# Minibinder replacements against a Bacteroidota Ada-like protein

A histidine flanked by cysteines in a loop is the most distinctive residue of this site on the metal-binding Ada-like protein from Bacteroidota. Around it lie tyrosines, a methionine and several positively charged lysines and arginines.

Target sequence: MIHHIKLGNTQEERRKVLRTMIRGGAVCLGGYKKAKIYGLLRCTSGMRMKAEHRVFFRDEEEAIKEGYRPCGHCLPEKYKLWKAGLAWAGNVQPHKN

Starting binder, 82 residues: GEEARMEREARRFARRFRRNYRRIRRFARRQGNPEMIRMVEDFAEDVFEEEEEEEDVDFDGMYLFASNLLLDFPELRPFFRQ

This is the structural model for those sequences.
Amino acid sequence: MIHHIKLGNTQEERRKVLRTMIRGGAVCLGGYKKAKIYGLLRCTSGMRMKAEHRVFFRDEEEAIKEGYRPCGHCLPEKYKLWKAGLAWAGNVQPHKN
Amino acid sequence: GEEARMEREARRFARRFRRNYRRIRRFARRQGNPEMIRMVEDFAEDVFEEEEEEEDVDFDGMYLFASNLLLDFPELRPFFRQ
């Protein structure tokens, strides 16, 4: 998982580094840290999202391992599977510690 | 353009949420759904924190959060239309 804020000291520096990583295949998905939602780069890579709140993933497996769920708008099929099929039951985490 | 529309929608979500926060929180607690309660309180923290730093608001993040909250829990939609 790559934190946007760590890619540079300025927004321009971060944008340049991120573009290189996308072209090289190191980044394919974006994430919103506050809600732990992952999605397509075109949906979560807005220029105005704070770098402090933005993360990036190489693939979906990495995003899921980090506890992220799919965005319901840009990944509707993944979202439906996530919501209906797995741990969506109201008592998803009976032990929070 | 599209960024301006997203900002306007995010501001609307935040305004309606602030106005109805106590009613939304009470509703979520009465539903007894721990995930709904958690997301409502997480969004509240986001909304009220950004209000204090108005010139540095993360509208894209807020829009994403609110829109997914309403997909997860459609029963909350009336509080955002009033």

All structures and binding changes here were computed by a model, and none was measured at the bench.

The binder's third helix initially lay across the target's Tyr32, Ile37 and His73, ending beside Arg69, Tyr79 and Lys83. Acidic residues earlier in the binder met the target's Lys34, Arg48 and Lys50. Each mutant was built on, and compared with, the best design so far, called the working design. Replacements always refer to the binder.

## L64M/F65Y

Leu64 and Phe65, in the third helix, both rested against the target's Tyr32, and Phe65 also touched Ala35. The mutant ranked lower and was set aside. Met64 reached further, to the target's Ile37, Ser45 and Met49, while Tyr65 kept the same partners. The binder's Ser67 lost its backbone hydrogen bond to the target's His73, so the larger side chains may have shifted the helix.

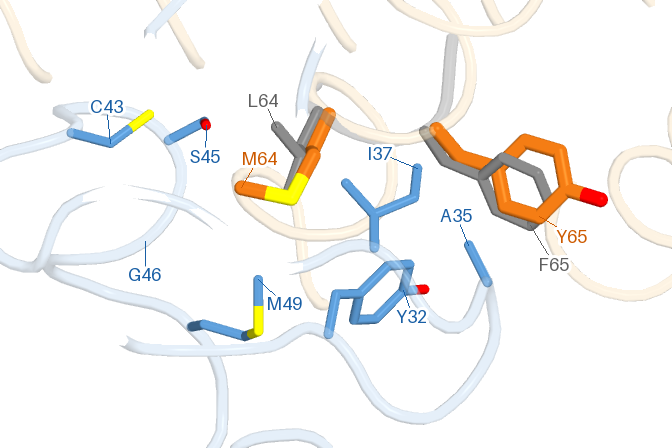
L64M/F65Y near the target's Tyr32, Ala35, Ile37 and Met49, with old side chains gray, new ones orange and target residues blue. The close-ups each come from a single predicted structure, whose polar contacts are dashed; the text goes by what most predictions agree on, which may be fewer bonds.

## D60G

Asp60, early in the third helix, lay against the target's Arg48 and Met49. Removing its side chain was predicted to strengthen binding, and this mutant became the working design. Gly60 only grazed the target, but the binder's Glu2 gained a hydrogen bond to target Thr44, and binder Leu64 reached target Cys71. The extra room probably let the binder settle, although Ser67 again lost its backbone bond to His73.

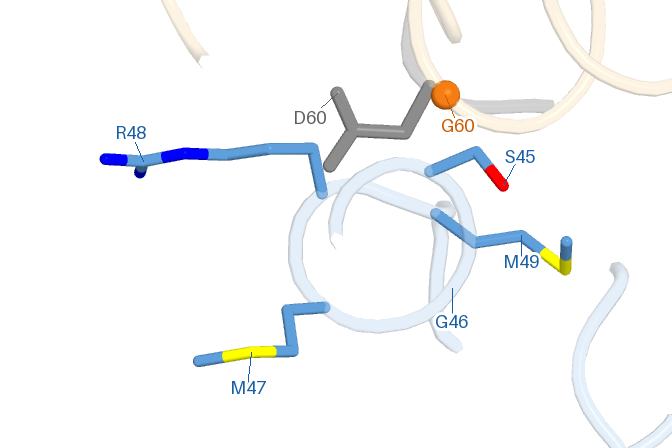
D60G beside the target's Ser45, Arg48 and Met49.

## E49L/E50L

In the loop after the binder's second helix, Glu49 formed a salt bridge with the target's Lys34, and Glu50 brushed His53. By the model, the double leucine mutant was less likely to bind. Neither leucine found a lasting partner. The pair probably traded useful negative charge near a basic surface for exposed hydrophobic groups.

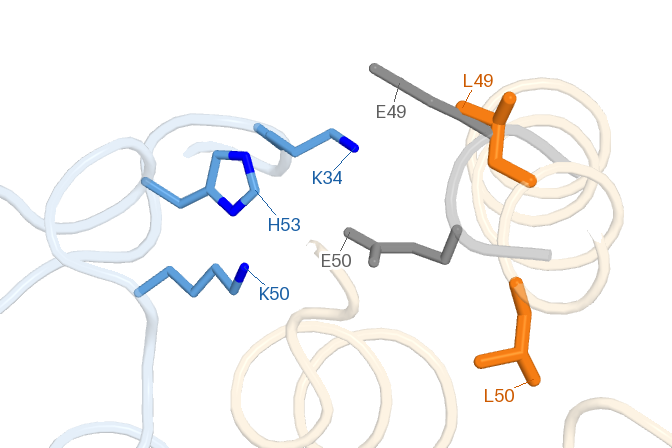
E49L/E50L with the target's Lys34, Lys50 and His53.

## E2S/N68D

Glu2, in the first helix, hydrogen-bonded to the target's Thr44. Asn68, in the third, sat against the target's Ile37 and Cys71 and hydrogen-bonded to Arg69 and the Gly72 backbone. This mutant ranked far lower, and the model could not place it reliably. Aspartate lacks asparagine's hydrogen-bond donor and would bring charge into a packed spot, a plausible cause, though the loss of Glu2 may also have mattered.

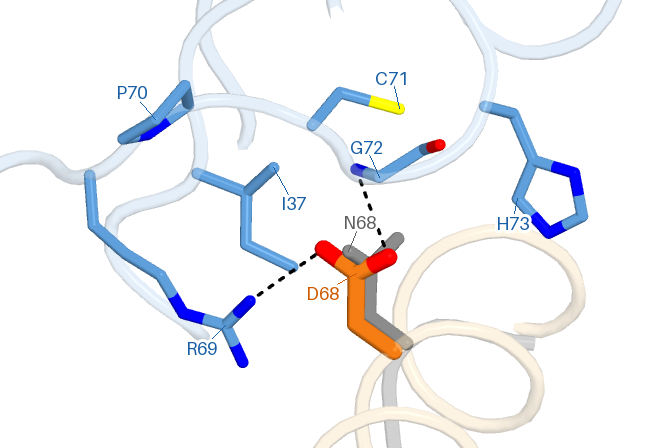
N68D among the target's Ile37, Arg69, Cys71 and Gly72.

## L64K/L71K

Leu64 touched the target's Tyr32, Ile37 and Cys71. Leu71, near the end of the same helix, lay on the target's Gly72, with its backbone bonded to Tyr79 and Lys83. The lysines were predicted to weaken binding greatly, and no dependable complex emerged. Replacing hydrophobic contacts with positive charge probably suited this already basic site poorly.

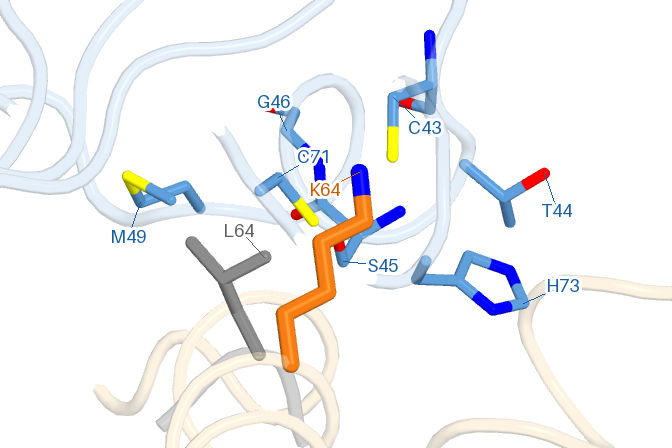
L64K, laid onto the earlier design's pose, near the target's Ser45, Met49 and Cys71.

## D46E/G61P

Asp46, in the second helix, hydrogen-bonded to the target's Tyr32 and paired with Lys34. Gly61, in the third, made only glancing contact with the target's Tyr32, Ser45 and Met49. In silico, the mutant underperformed by a wide margin. Glu46 kept the polar interactions and Pro61 pressed against Tyr32 and Met49, but binder Glu2 lost its bond to target Thr44. Proline's rigid backbone may have disturbed the helix, although its effect was not isolated.

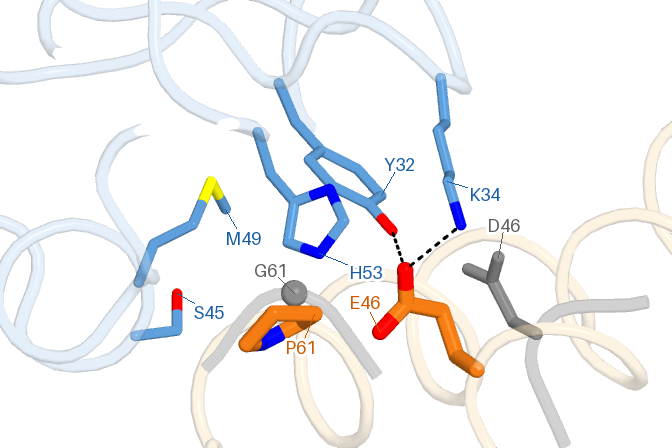
D46E/G61P beside the target's Tyr32, Lys34 and Met49.

## G60F/L71N

Gly60 skimmed the target's Ser45, Arg48 and Met49, while Leu71 covered its Gly72. This pair ranked lower. Phe60 leaned on Ser45 and Arg48, and Asn71 touched the target's Tyr79 while keeping the backbone bonds to Tyr79 and Lys83. However, binder Glu2 left target Thr44, and binder Asp46 lost its bond to target Tyr32. Bulk at position 60 may have undone the settling that glycine allowed, and Asn71 also offered less hydrophobic surface.

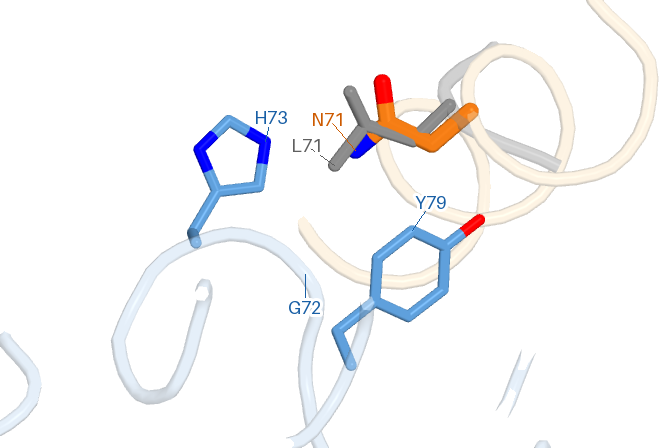
L71N next to the target's Gly72, His73 and Tyr79.

## D72N/F73Y

Asp72, at the end of the third helix, formed a salt bridge with the target's Arg69 and hydrogen bonds with Tyr79 and Lys83. The binder's Phe73, in the following loop, had no persistent target contact. The model found this mutant far less likely to bind and gave it no reliable placement. Losing the charge opposite Arg69 was the likelier cause, since Phe73 lay outside the interface.

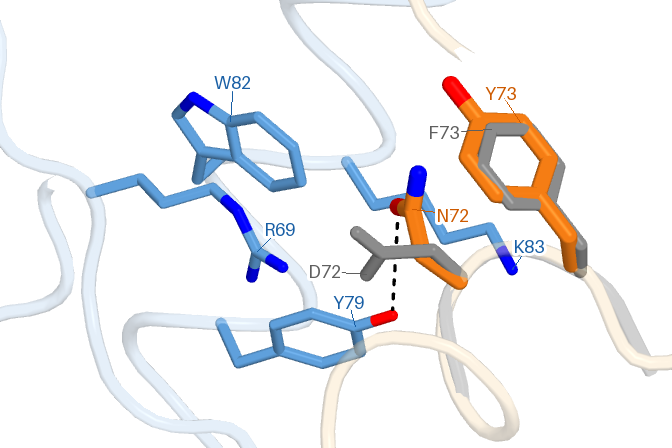
D72N/F73Y with the target's Arg69, Tyr79 and Lys83.

## E3Y/D72P

Glu3, in the first helix, paired with the target's Arg48, as Asp72 did with Arg69. A large weakening of binding was predicted, with no trustworthy arrangement of the chains. Both salt bridges lost their acidic partner, and proline could also have distorted the backbone that bonded to the target's Tyr79 and Lys83.

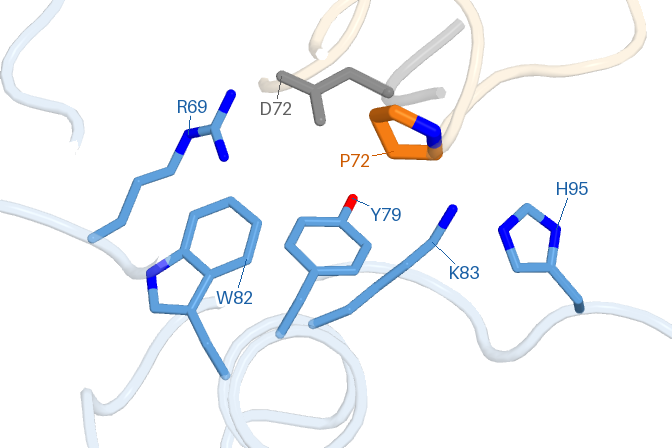
D72P near the target's Arg69, Tyr79, Trp82 and Lys83.

## D42L/G61A

Asp42, in the second helix, had no regular partner, and Gly61 lay just within reach of the target's Tyr32, Ser45 and Met49. The mutant outperformed the working design in silico and took its place. Ala61 nestled against Tyr32 and Met49, Leu42 brushed the target's Lys34, and binder Glu45 gained a salt bridge to that lysine. Alanine may have filled a small gap while steadying the helix, but either replacement could have supplied the gain.

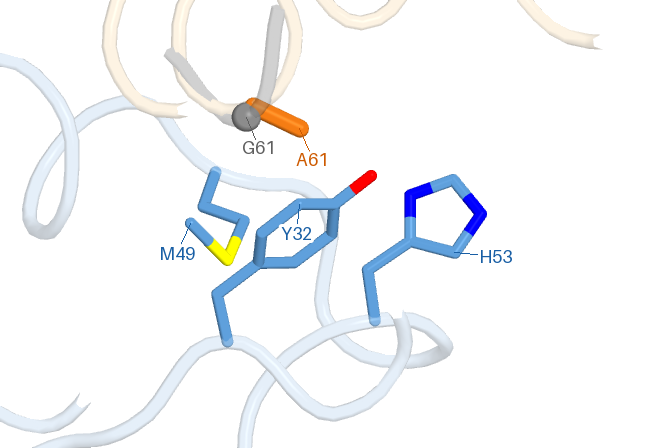
G61A beside the target's Tyr32, Met49 and His53.

## L42K/G60R

Leu42 lightly touched the target's Lys34, and Gly60 sat close to its Ser45, Arg48 and Met49. With basic residues at both positions, the design ranked much lower. Lys42 stayed near Lys34 and Arg60 lay against Arg48, putting like charges together. Binder Leu64 also lost contact with the target's Ile37 and Ser45. Repulsion and crowding at position 60 were both plausible causes.

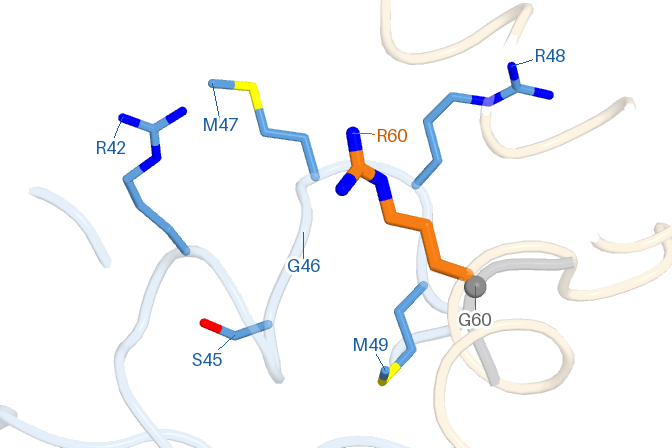
G60R near the target's Ser45, Arg48 and Met49.

## S67I

Ser67, in the third helix, touched the target's His73 and hydrogen-bonded to it. Isoleucine left predicted binding about the same and was not kept. Ile67 still met the histidine, though binder Leu71 no longer did. The hydrogen bond appeared dispensable, perhaps because nonpolar contact compensated.

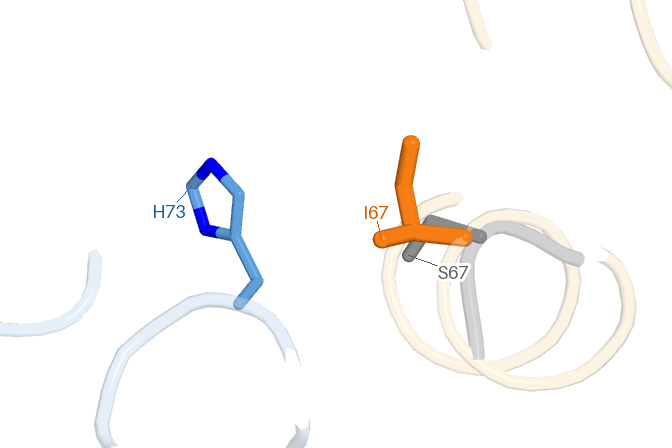
S67I against the target's His73.

## E7I/F73Y

Glu7, in the first helix, had paired with the target's Arg48 at the start, but by now neither it nor the binder's Phe73 held a steady contact. This mutant was more likely to bind, by the model, and became the working design. Ile7 only grazed Arg48 and Tyr73 stayed clear of the target. Binder Glu55 gained a backbone bond to target Lys50 while some packing elsewhere was lost, so the contacts did not clearly explain the gain. Tolerance of Tyr73 here pointed to D72N as the cause of the earlier D72N/F73Y result.

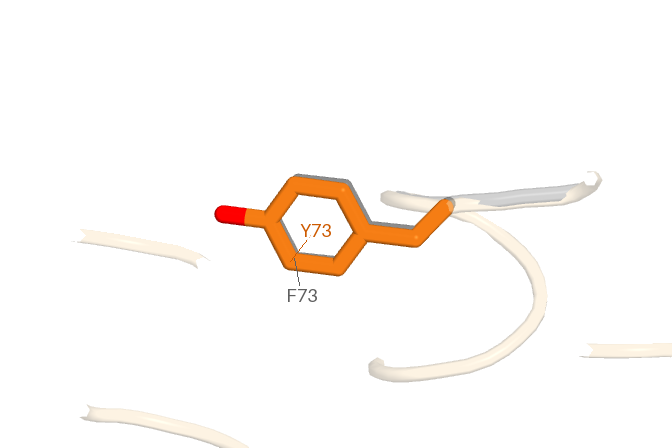
E7I/F73Y, shown at F73Y, with no target residue close enough to be drawn.

## S67I with Ile7 and Tyr73 present

In the updated working design, Ser67 still hydrogen-bonded to the target's His73. The repeated replacement ranked about level, and serine stayed. Ile67 again rested on the histidine without the bond, supporting the idea that this position accepted either polar or nonpolar contact.

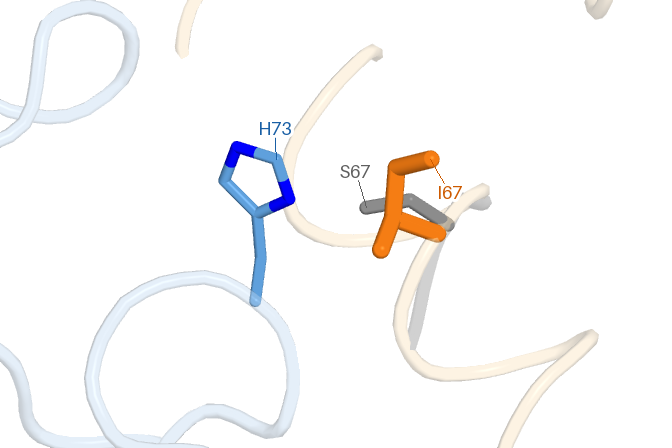
S67I beside the target's His73 in the updated design.

## D46L/Y63F

Asp46 bonded to the target's Tyr32 and Lys34, while Tyr63, in the third helix, just reached its Ser45. The model saw little difference in the likelihood of binding, and the pair was not adopted. Leu46 gave up the polar interactions, whereas Phe63 settled against the target's Ser45 and His73, and binder Glu50 paired with target Lys50. Gains may have offset losses, or Asp46 may have mattered less than its contacts suggested.

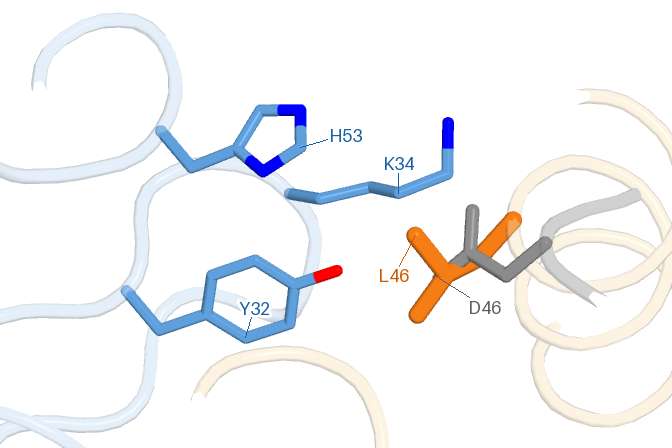
D46L near the target's Tyr32, Lys34 and His53.

## F65L/S67G

Phe65 covered the target's Tyr32 and Ala35, and Ser67 bonded to its His73. The mutant performed much like the working design in silico and was not carried forward. Leu65 kept Tyr32, binder Leu42 took up contact with Ala35, and Gly67 scarcely reached His73. A smaller hydrophobic residue apparently sufficed at position 65, and position 67 again seemed undemanding.

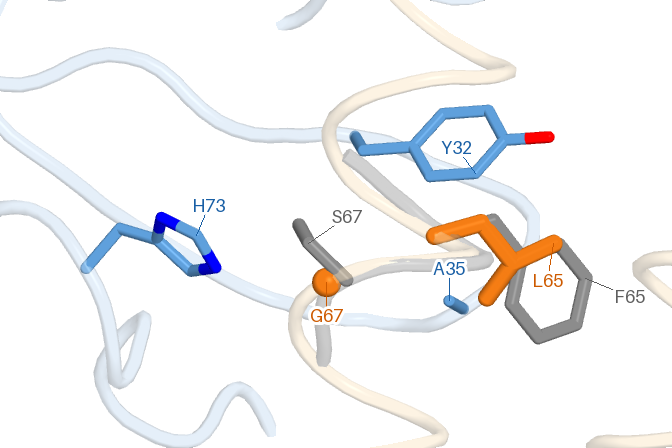
F65L/S67G with the target's Tyr32, Ala35 and His73.

## L71F/D72L

Leu71 lay across the target's Gly72, His73 and Tyr79, and Asp72 held its Arg69, Tyr79 and Lys83. The ranking fell sharply, and the model settled on no convincing complex. As with asparagine and proline at position 72, the charge facing Arg69 was gone, probably the common cause. The larger Phe71 may have added crowding.

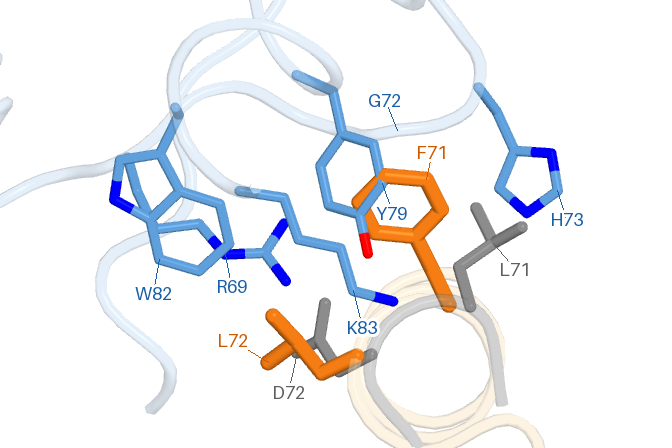
L71F/D72L, laid onto the earlier design's pose, near the target's Arg69, His73, Tyr79 and Lys83.

## L42Y/D58Y

Leu42 rested on the target's Lys34. Asp58, in the loop before the third helix, tucked against the target's Met49, Lys50 and His53, hydrogen-bonding to His53 and the Lys50 backbone. The tyrosines were predicted to weaken binding considerably. Tyr42 kept its contact, but Tyr58 held none, and the binder's first helix lost contacts with the target's Thr44 and Arg48. The ring probably could not fit where the short aspartate had anchored the loop.

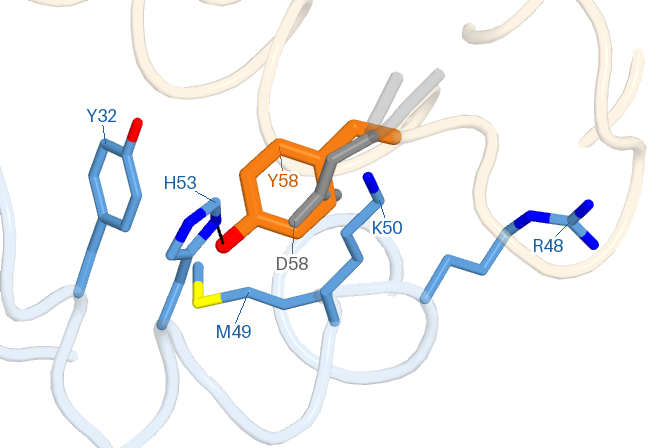
D58Y near the target's Met49, Lys50 and His53.

## What the predictions favor

The best design carried E7I/D42L/D60G/G61A/F73Y. It ranked far higher than the start, with a confidently predicted interface.

Final binder: GEEARMIREARRFARRFRRNYRRIRRFARRQGNPEMIRMVELFAEDVFEEEEEEEDVDFGAMYLFASNLLLDYPELRPFFRQ

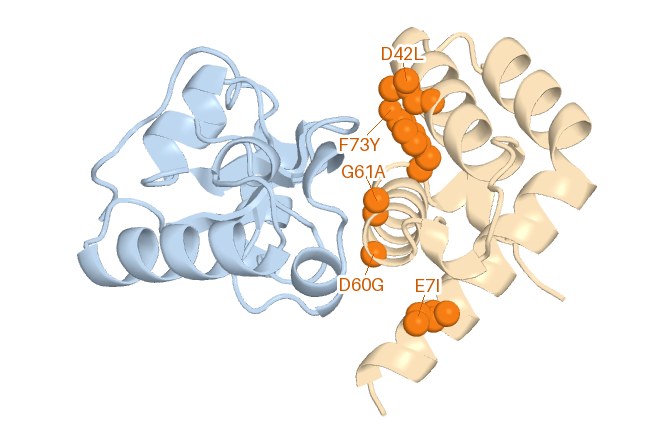
The whole final complex, with the target pale blue, the binder pale orange and side chains that differ from the start as orange spheres.

The predictions favor a helix laid across the target's Tyr32 and His73, with short polar side chains holding it in place. Binder Asp72 faces target Arg69 and Tyr79, and every mutant that removed it ranked far lower. Binder Asn68 bonds to target Arg69 and Gly72, and binder Asp58 to target Lys50 and His53. Both look worth keeping, though these positions were only changed in pairs.

Between these anchors, the favored binder residues are glycine at 60, alanine at 61, leucine at 64 and 71, and phenylalanine or leucine at 65. Position 67 accepts serine, isoleucine or glycine. Acidic residues around the edge suit the target's Lys34, Arg48 and Lys50, although not every salt bridge appears necessary.

The modelled results argue against adding lysine or arginine opposite this basic surface, putting bulky side chains at binder positions 58 or 60, introducing proline into the third helix, and removing the negative charge at position 72.